Antibody Fv variants against a Streptomyces SseB N-terminal domain-containing protein

Target sequence, from the Streptomyces SseB protein N-terminal domain-containing protein: MSGGTAADGRVDHVRDEAAAMVGEFRRRLVLVPLHDGGLMSAELGGLRWIYAFTSQEALAAFARGRGVGGDWEFRTLYGARLLDEVIPSLDFWCGVALDVGSEGGELLPPVRGIVPERAAVEAAMGEPATGSAAVVPGEGAEA

Starting Fv, with heavy (HC) and light (LC) chains each numbered sequentially: VH: QVQLVQSGAEVKKPGASVKVSCKASGYTFTYSHIHWVRQAPGQGLEWMGYILPILDVAKYNEKFKGKATMTSDTSASTAYMELSSLRSDDTAVYYCARGDKMPGTRFYWGQGTTVTVSS VL: DIVMTQSPSTLSASVGDRVTITCKASQSISNKLAWYQQKPGKAPKLLISDASSLQSGVPSRFSGSGSGTEFTLTISSLQPDDFATYFCQQYHSPELTFGQGTKLEIK

The predicted pose of the binder on its target:
Amino acid sequence: MSGGTAADGRVDHVRDEAAAMVGEFRRRLVLVPLHDGGLMSAELGGLRWIYAFTSQEALAAFARGRGVGGDWEFRTLYGARLLDEVIPSLDFWCGVALDVGSEGGELLPPVRGIVPERAAVEAAMGEPATGSAAVVPGEGAEA
Amino acid sequence: QVQLVQSGAEVKKPGASVKVSCKASGYTFTYSHIHWVRQAPGQGLEWMGYILPILDVAKYNEKFKGKATMTSDTSASTAYMELSSLRSDDTAVYYCARGDKMPGTRFYWGQGTTVTVSS
Amino acid sequence: DIVMTQSPSTLSASVGDRVTITCKASQSISNKLAWYQQKPGKAPKLLISDASSLQSGVPSRFSGSGSGTEFTLTISSLQPDDFATYFCQQYHSPELTFGQGTKLEIK
């Protein structure tokens, strides 16, 4: 049974499914391609998205779809490290675009529950996470 | 507090190279980009690129590819920017800056390093 | 790259004047714009982020407005300490760009 208190059991089921998917992603090794010396990304829906791939086959399929041959530079890391360490260290807001061009492709937006508070777009709007009197990130969190 | 301390001024001849250092303190070094920005005498600010220490990945403004090399040493909390094949028009103040997305891209600037290239 | 165009390039004004500086982006950058003040021999100082959010310690006579492609920095009553060069900067894209600057000079 989910721990949800929503009036609609279907909403709780969807939330549990999303949480499980994020948990699975966090435990997987992913390939993060580089472009022009930086992390490969694209803009969609007013946000930036870092590409990540669950296999060399998925990356290769993406590369072929773009018409680019040759060796692709990439970094390999666990999804948890990408979400918890890499994304928060970027000086732009972004999520992860997983396996673009493959049938299992997913978007992992930069929101509470997916990335740490300091990297969640809710923090940019000045919304406190849960506590009172907490300093808004960017006003003193780095001191 | 966040602090970026850069290496001292350099005077170089054309054709030489220079390596500017930027030592960071007051935060975990791998938690943000370090950007490099130049300002030629009497001119505006020009973004050169960044190093992302957590992945050891650098991104360059196209104008500076092949000219600048950006690296970092996480154990020393220090970023480096090397300029090769110096010319007189490379004379400028070079700043390092820590990027932070909150609120927006907020730069915490180093004091600047003056590089003078003269015959 | 997103081109940032400032106007005017040079602005002459007297203490007490209200001045405005504009910055235009070559494409929409939402509100992802910062304003900096720079004095000779010093690193730039952040005044405003997200187009209109005043940084702590910056006098209230400074204000910013705009979104999309057009942005304005206003100094409501110019003080002697405000004579400096002002830059806008976009951070909508990872390829950061600055305006060319506006030099604010004493008349």

All structures and binding outcomes here come from computation, not experiment.

(1) When HC S32R, A58L, D100I and Y108F are modeled together, the predicted complex is destabilized. The swaps span all three HC CDRs, but neither design has a reliable pose, so contacts cannot explain the decline. The starting design remains the template, the best design so far and the basis for the next mutant.

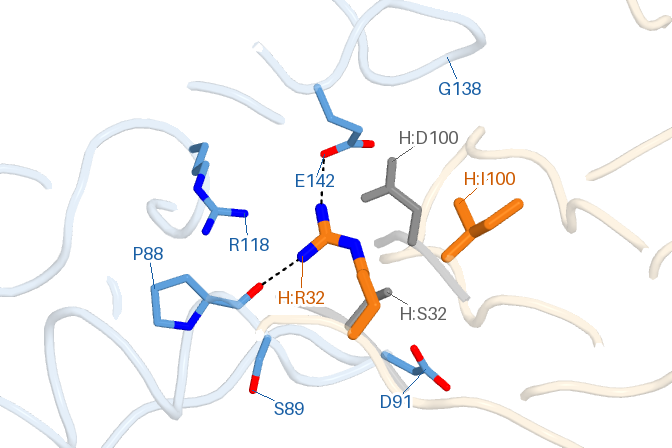
HC S32R and D100I with target Pro88, Ser89, Asp91 and Arg118, showing old side chains in gray, new ones in orange and target residues in blue. In every panel, a dashed line is a polar contact in that particular model; only those that persist from model to model count as bonds in the text.

(2) The LC L96W mutant is set against the template, and its predicted binding is far superior. The Fv now has a defined pose, in which Trp96 of CDR-L3 grazes target Asp91. So light a contact hardly explains the gain, although the larger ring may brace the neighboring binding loops. This mutant becomes the template.

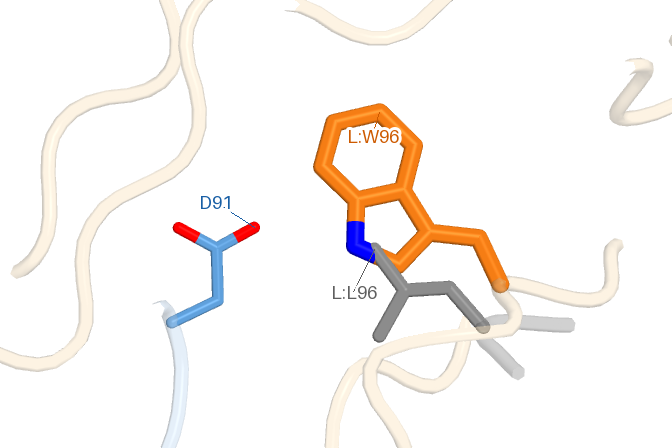
LC L96W with target Asp91.

(3) Next to the template, the HC Y31H and K59E mutant is predicted to bind about equally well. Position 31 in CDR-H1 still brushes target Pro88, Ser89 and Arg118. Position 59 in CDR-H2 rests against target Gly38 with either charge, suggesting that this contact depends little on charge. HC Lys65 gains packing against target Asp36, but the template is unchanged.

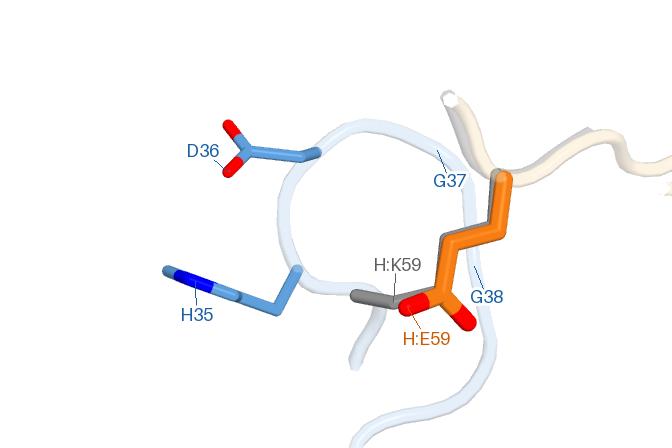
HC K59E with target His35, Asp36, Gly37 and Gly38.

(4) The HC T30N mutant's predicted binding roughly parallels the template's. Thr30 in CDR-H1 skims target Ser89, whereas Asn30 has no persistent partner. The pose shifts, and packing is lost between HC Val57 and target Arg75 and between HC Lys101 and target Asp91, without evident cost. The swap is not kept.

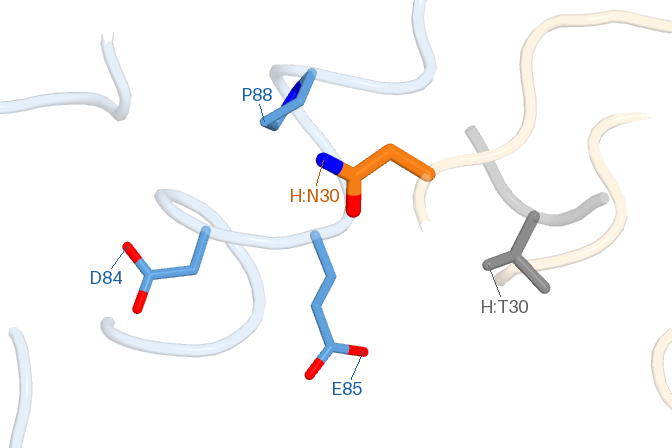
HC T30N with target Asp84, Glu85 and Pro88, the old binder overlaid on the new pose.

(5) When HC L55W is modeled, the predicted complex is strongly destabilized. Leu55 in CDR-H2 lies against Val86 on a target helix, and the mutant has no dependable pose. The indole is probably too bulky for this aliphatic contact, and Leu55 stays.

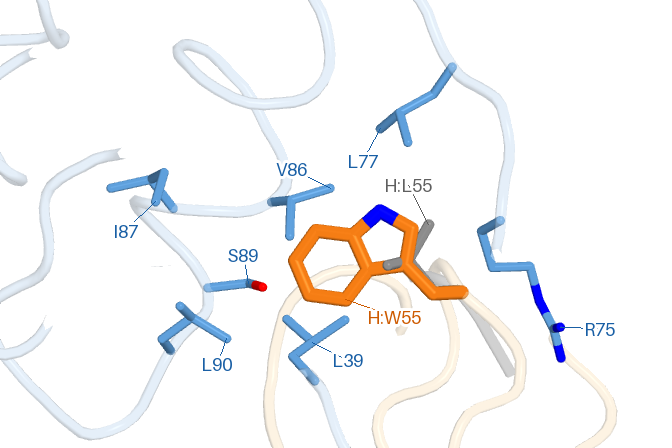
HC L55W overlaid on the template's pose, with target Leu39, Arg75, Leu77 and Val86.

(6) Set against the template, the HC L52F, D56Y, G99E and M102D mutant has far inferior predicted binding. In the template, CDR-H2 Leu52 meets target Leu90, while HC Asp56, Gly99 and Met102 lightly contact target Arg75, Asp91 and Arg118, respectively. The mutant cannot be placed reliably and is dropped. New CDR-H3 acids near Asp91 and added bulk near Leu90 are both plausible causes.

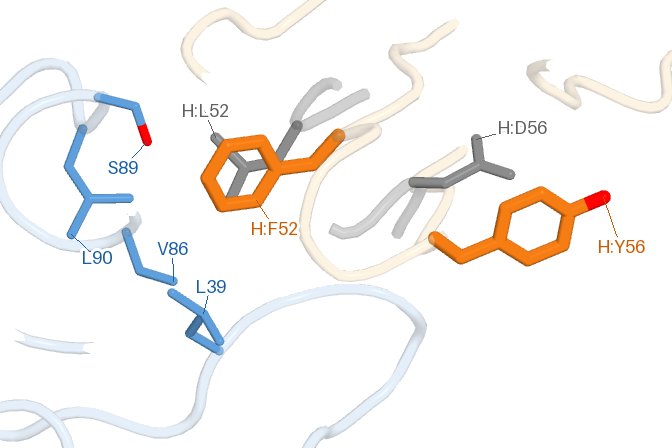
HC L52F and D56Y with target Leu39, Val86, Ser89 and Leu90.

(7) Next to the template, the HC T30E, L55K, K59R and G99N mutant is predicted to bind far worse. The original residues contact target Ser89, Val86, Gly38 and Asp91, respectively, and no clear pose survives their replacement. A charged lysine would suit hydrophobic Val86 poorly, but no swap is tested alone. None is retained.

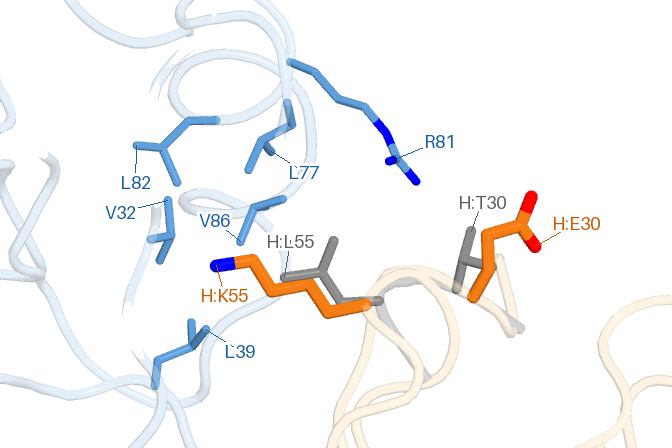
HC L55K and T30E overlaid on the template's pose, with target Leu39, Leu77, Arg81 and Val86.

(8) The HC I54S and P103I mutant's computed binding about matches the template's. In CDR-H2, Ser54 keeps the backbone hydrogen bond to target Arg81 and the packing against Val86, trading contact with Glu85 for a hydrogen bond to Ser89. In CDR-H3, Pro103 sits against target Ala124, whereas Ile103 only grazes Ala123. HC Leu55 gains packing against target Arg75 and Leu77, and HC Asp56 a backbone hydrogen bond to Arg75. Gains and losses may cancel, and the template stands.

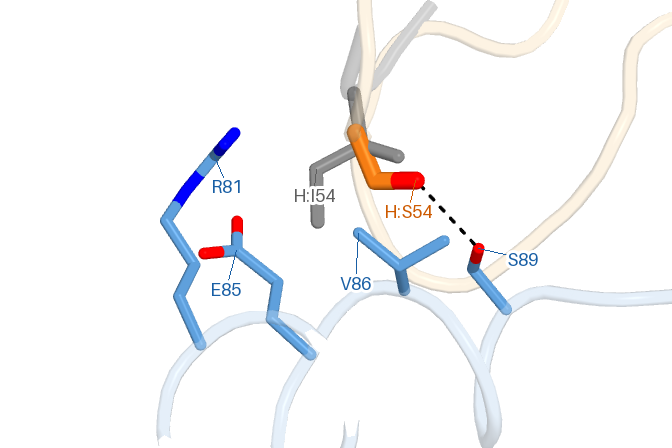
HC I54S with target Arg81, Glu85, Val86 and Ser89.

(9) When HC S32H, A58Y, K101I and M102Y are modeled, the predicted complex is greatly destabilized. HC Ser32, Ala58 and Met102 make only glancing contacts, but CDR-H3 Lys101 hydrogen-bonds to the target backbone at Ile87, Pro88 and Leu90 and lies against Asp91, Phe92, Trp93 and Ala119. Its amine suits the carbonyls exposed at a helix end, and an isoleucine side chain cannot donate such bonds. That loss may contribute to the mutant's uncertain pose. The swaps are discarded.

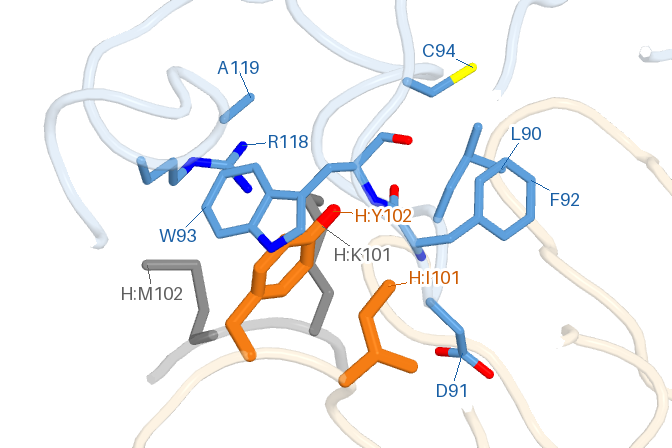
HC K101I and M102Y overlaid on the template's pose, with target Leu90, Asp91, Trp93 and Arg118.

(10) The HC S32Y mutant is compared with the template, and its predicted binding is essentially indistinguishable. Serine and tyrosine both just reach target Ser89, so this CDR-H1 position appears to have room for a ring but little use for one. Ser32 stays.

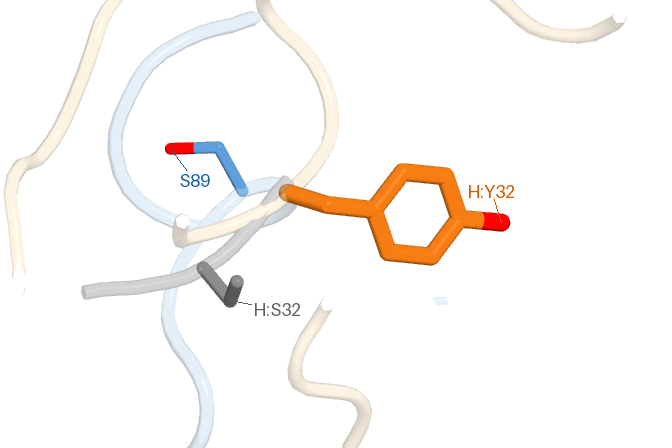
HC S32Y with target Ser89.

(11) Next to the template, the HC D100S and LC P94F mutant is expected to bind much worse. HC Asp100 makes a backbone hydrogen bond to target Asp91, and LC Pro94 nestles against target Phe92. The mutant has no settled pose and is set aside. Serine could in principle keep a backbone bond, so a change in either CDR3's shape, or crowding at Phe92, may be responsible.

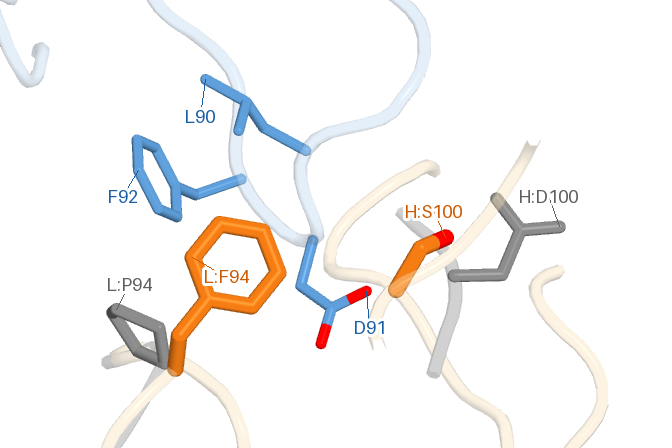
LC P94F and HC D100S overlaid on the template's pose, with target Leu90, Asp91 and Phe92.

(12) In predicted binding, the HC G99N and K101Y mutant underperforms the template by a wide margin. Asn99 adds a side chain where glycine skirts target Asp91, Tyr101 removes the amine that bonds to the target backbone, and the pose becomes uncertain. Every mutant altering either CDR-H3 position fares much worse, though always alongside other swaps. The template is retained.

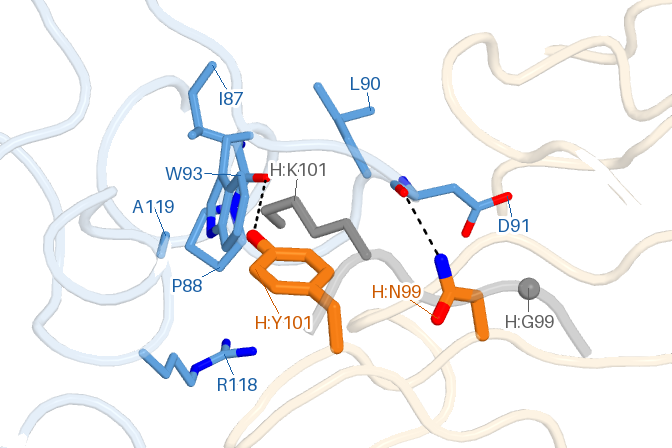
HC K101Y and G99N with target Ile87, Pro88, Leu90, Asp91 and Trp93.

(13) When HC Y31R and V57I are modeled, the predicted complex is strongly stabilized. Arg31 makes the same faint contacts as tyrosine. In CDR-H2, Ile57 keeps valine's packing against target Leu34 and Arg75 and also reaches Leu39. HC Leu55 and Asp56 gain backbone hydrogen bonds to target Arg75, and HC Lys59 bonds to the backbone of target Asp36. The extra carbon may fill a hydrophobic gap and seat the loop, although neither swap is isolated. Both enter the template.

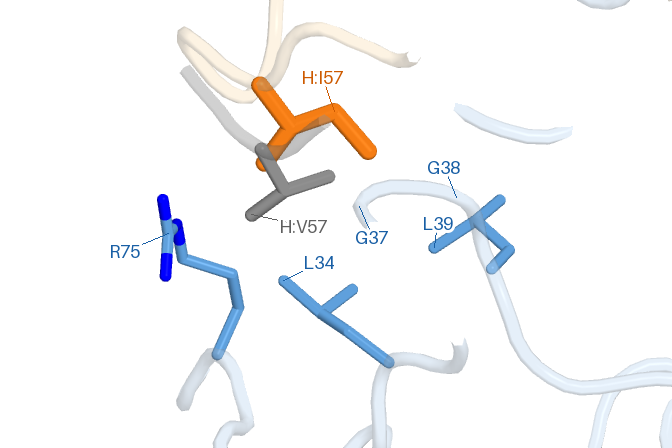
HC V57I with target Leu34, Leu39 and Arg75.

(14) The mutant combining HC R31Q with LC S30R, N31D and H92R is set against the template, and its predicted binding is superior. In CDR-L3, His92 only brushes target Glu43, whereas Arg92 forms a salt bridge with it, despite the like charge of target Arg48 nearby. In CDR-L1, Arg30 newly grazes target Gly46, and position 31 still has no lasting contact. HC Gln31 loses a slight contact with target Arg118. The salt bridge is a plausible but unproven cause, and all four swaps are carried forward.

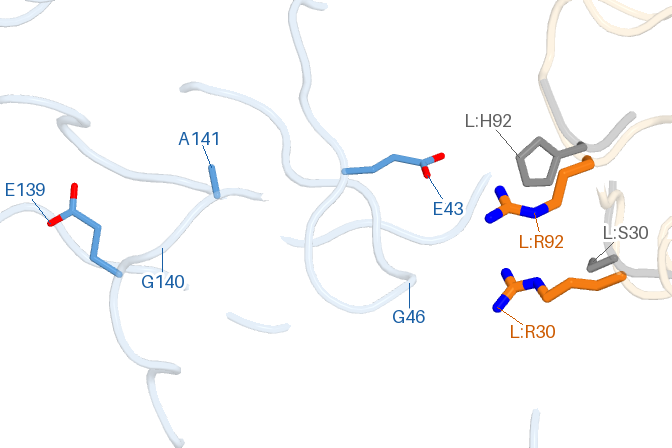
LC H92R and S30R with target Glu43 and Gly46.

(15) Next to the template, the HC I57F and LC R92N mutant is predicted to bind far worse. HC Phe57 keeps target Leu34 but exchanges Leu39 and Arg75 for Gly37 and Gly38, and LC Asn92 loses the salt bridge to target Glu43. HC Lys59 gains packing against target Gly37, and HC Asp100 a salt bridge with target Arg118, apparently without compensating. Either swap could drive the decline, and neither is kept.

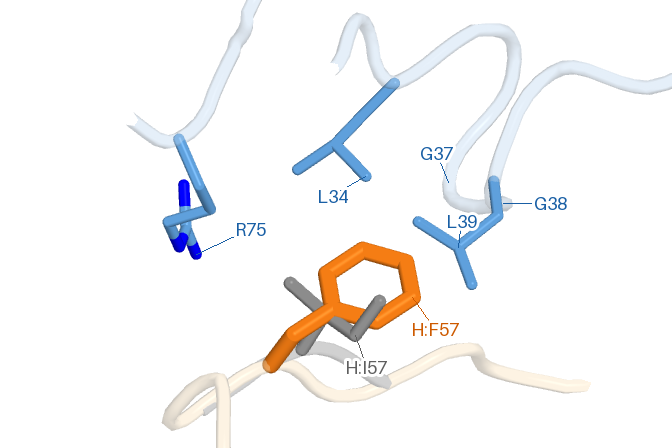
HC I57F with target Leu34, Gly37, Gly38, Leu39 and Arg75.

Mutant 14 is the best design overall, with a confidently modeled interface and far better predicted binding than the start. It carries HC Y31Q and V57I and LC S30R, N31D, H92R and L96W.

Its sequence is: VH: QVQLVQSGAEVKKPGASVKVSCKASGYTFTQSHIHWVRQAPGQGLEWMGYILPILDIAKYNEKFKGKATMTSDTSASTAYMELSSLRSDDTAVYYCARGDKMPGTRFYWGQGTTVTVSS VL: DIVMTQSPSTLSASVGDRVTITCKASQSIRDKLAWYQQKPGKAPKLLISDASSLQSGVPSRFSGSGSGTEFTLTISSLQPDDFATYFCQQYRSPEWTFGQGTKLEIK

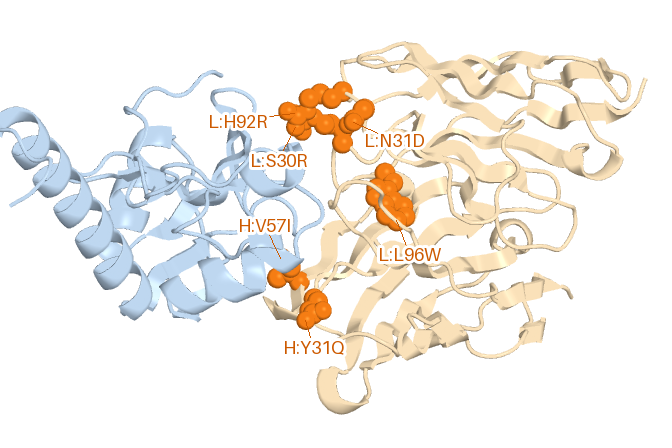
The final complex, with the target in pale blue, the binder in pale orange and side chains that differ from the start as orange spheres.

The predictions favor a binder that surrounds the target's helix end and loop from Glu85 to Trp93. Lysine at HC 101 bonds to the exposed backbone, while HC His33, His35 and the backbone of Asp100 hydrogen-bond to target Asp91. Nonpolar side chains cover the surroundings: HC Leu52 on target Leu90, HC Leu55 on Val86, HC Met102 on Trp93 and LC Pro94 on Phe92. Tryptophan at LC 96 is the only swap that gives a large predicted gain alone.

Beyond this core, the predictions favor a branched aliphatic residue at HC 57 against target Leu34 and Leu39, CDR-H2 backbone bonds to target Arg75, and a positive side chain at LC 92 facing target Glu43, though these preferences rest on combined swaps. HC 30, 31, 32, 54, 59 and 103 tolerate some variation. The predictions disfavor tryptophan at HC 55 and, less certainly, lysine there, a side chain at HC 99, loss of HC Lys101, and phenylalanine at HC 52, HC 57 or LC 94.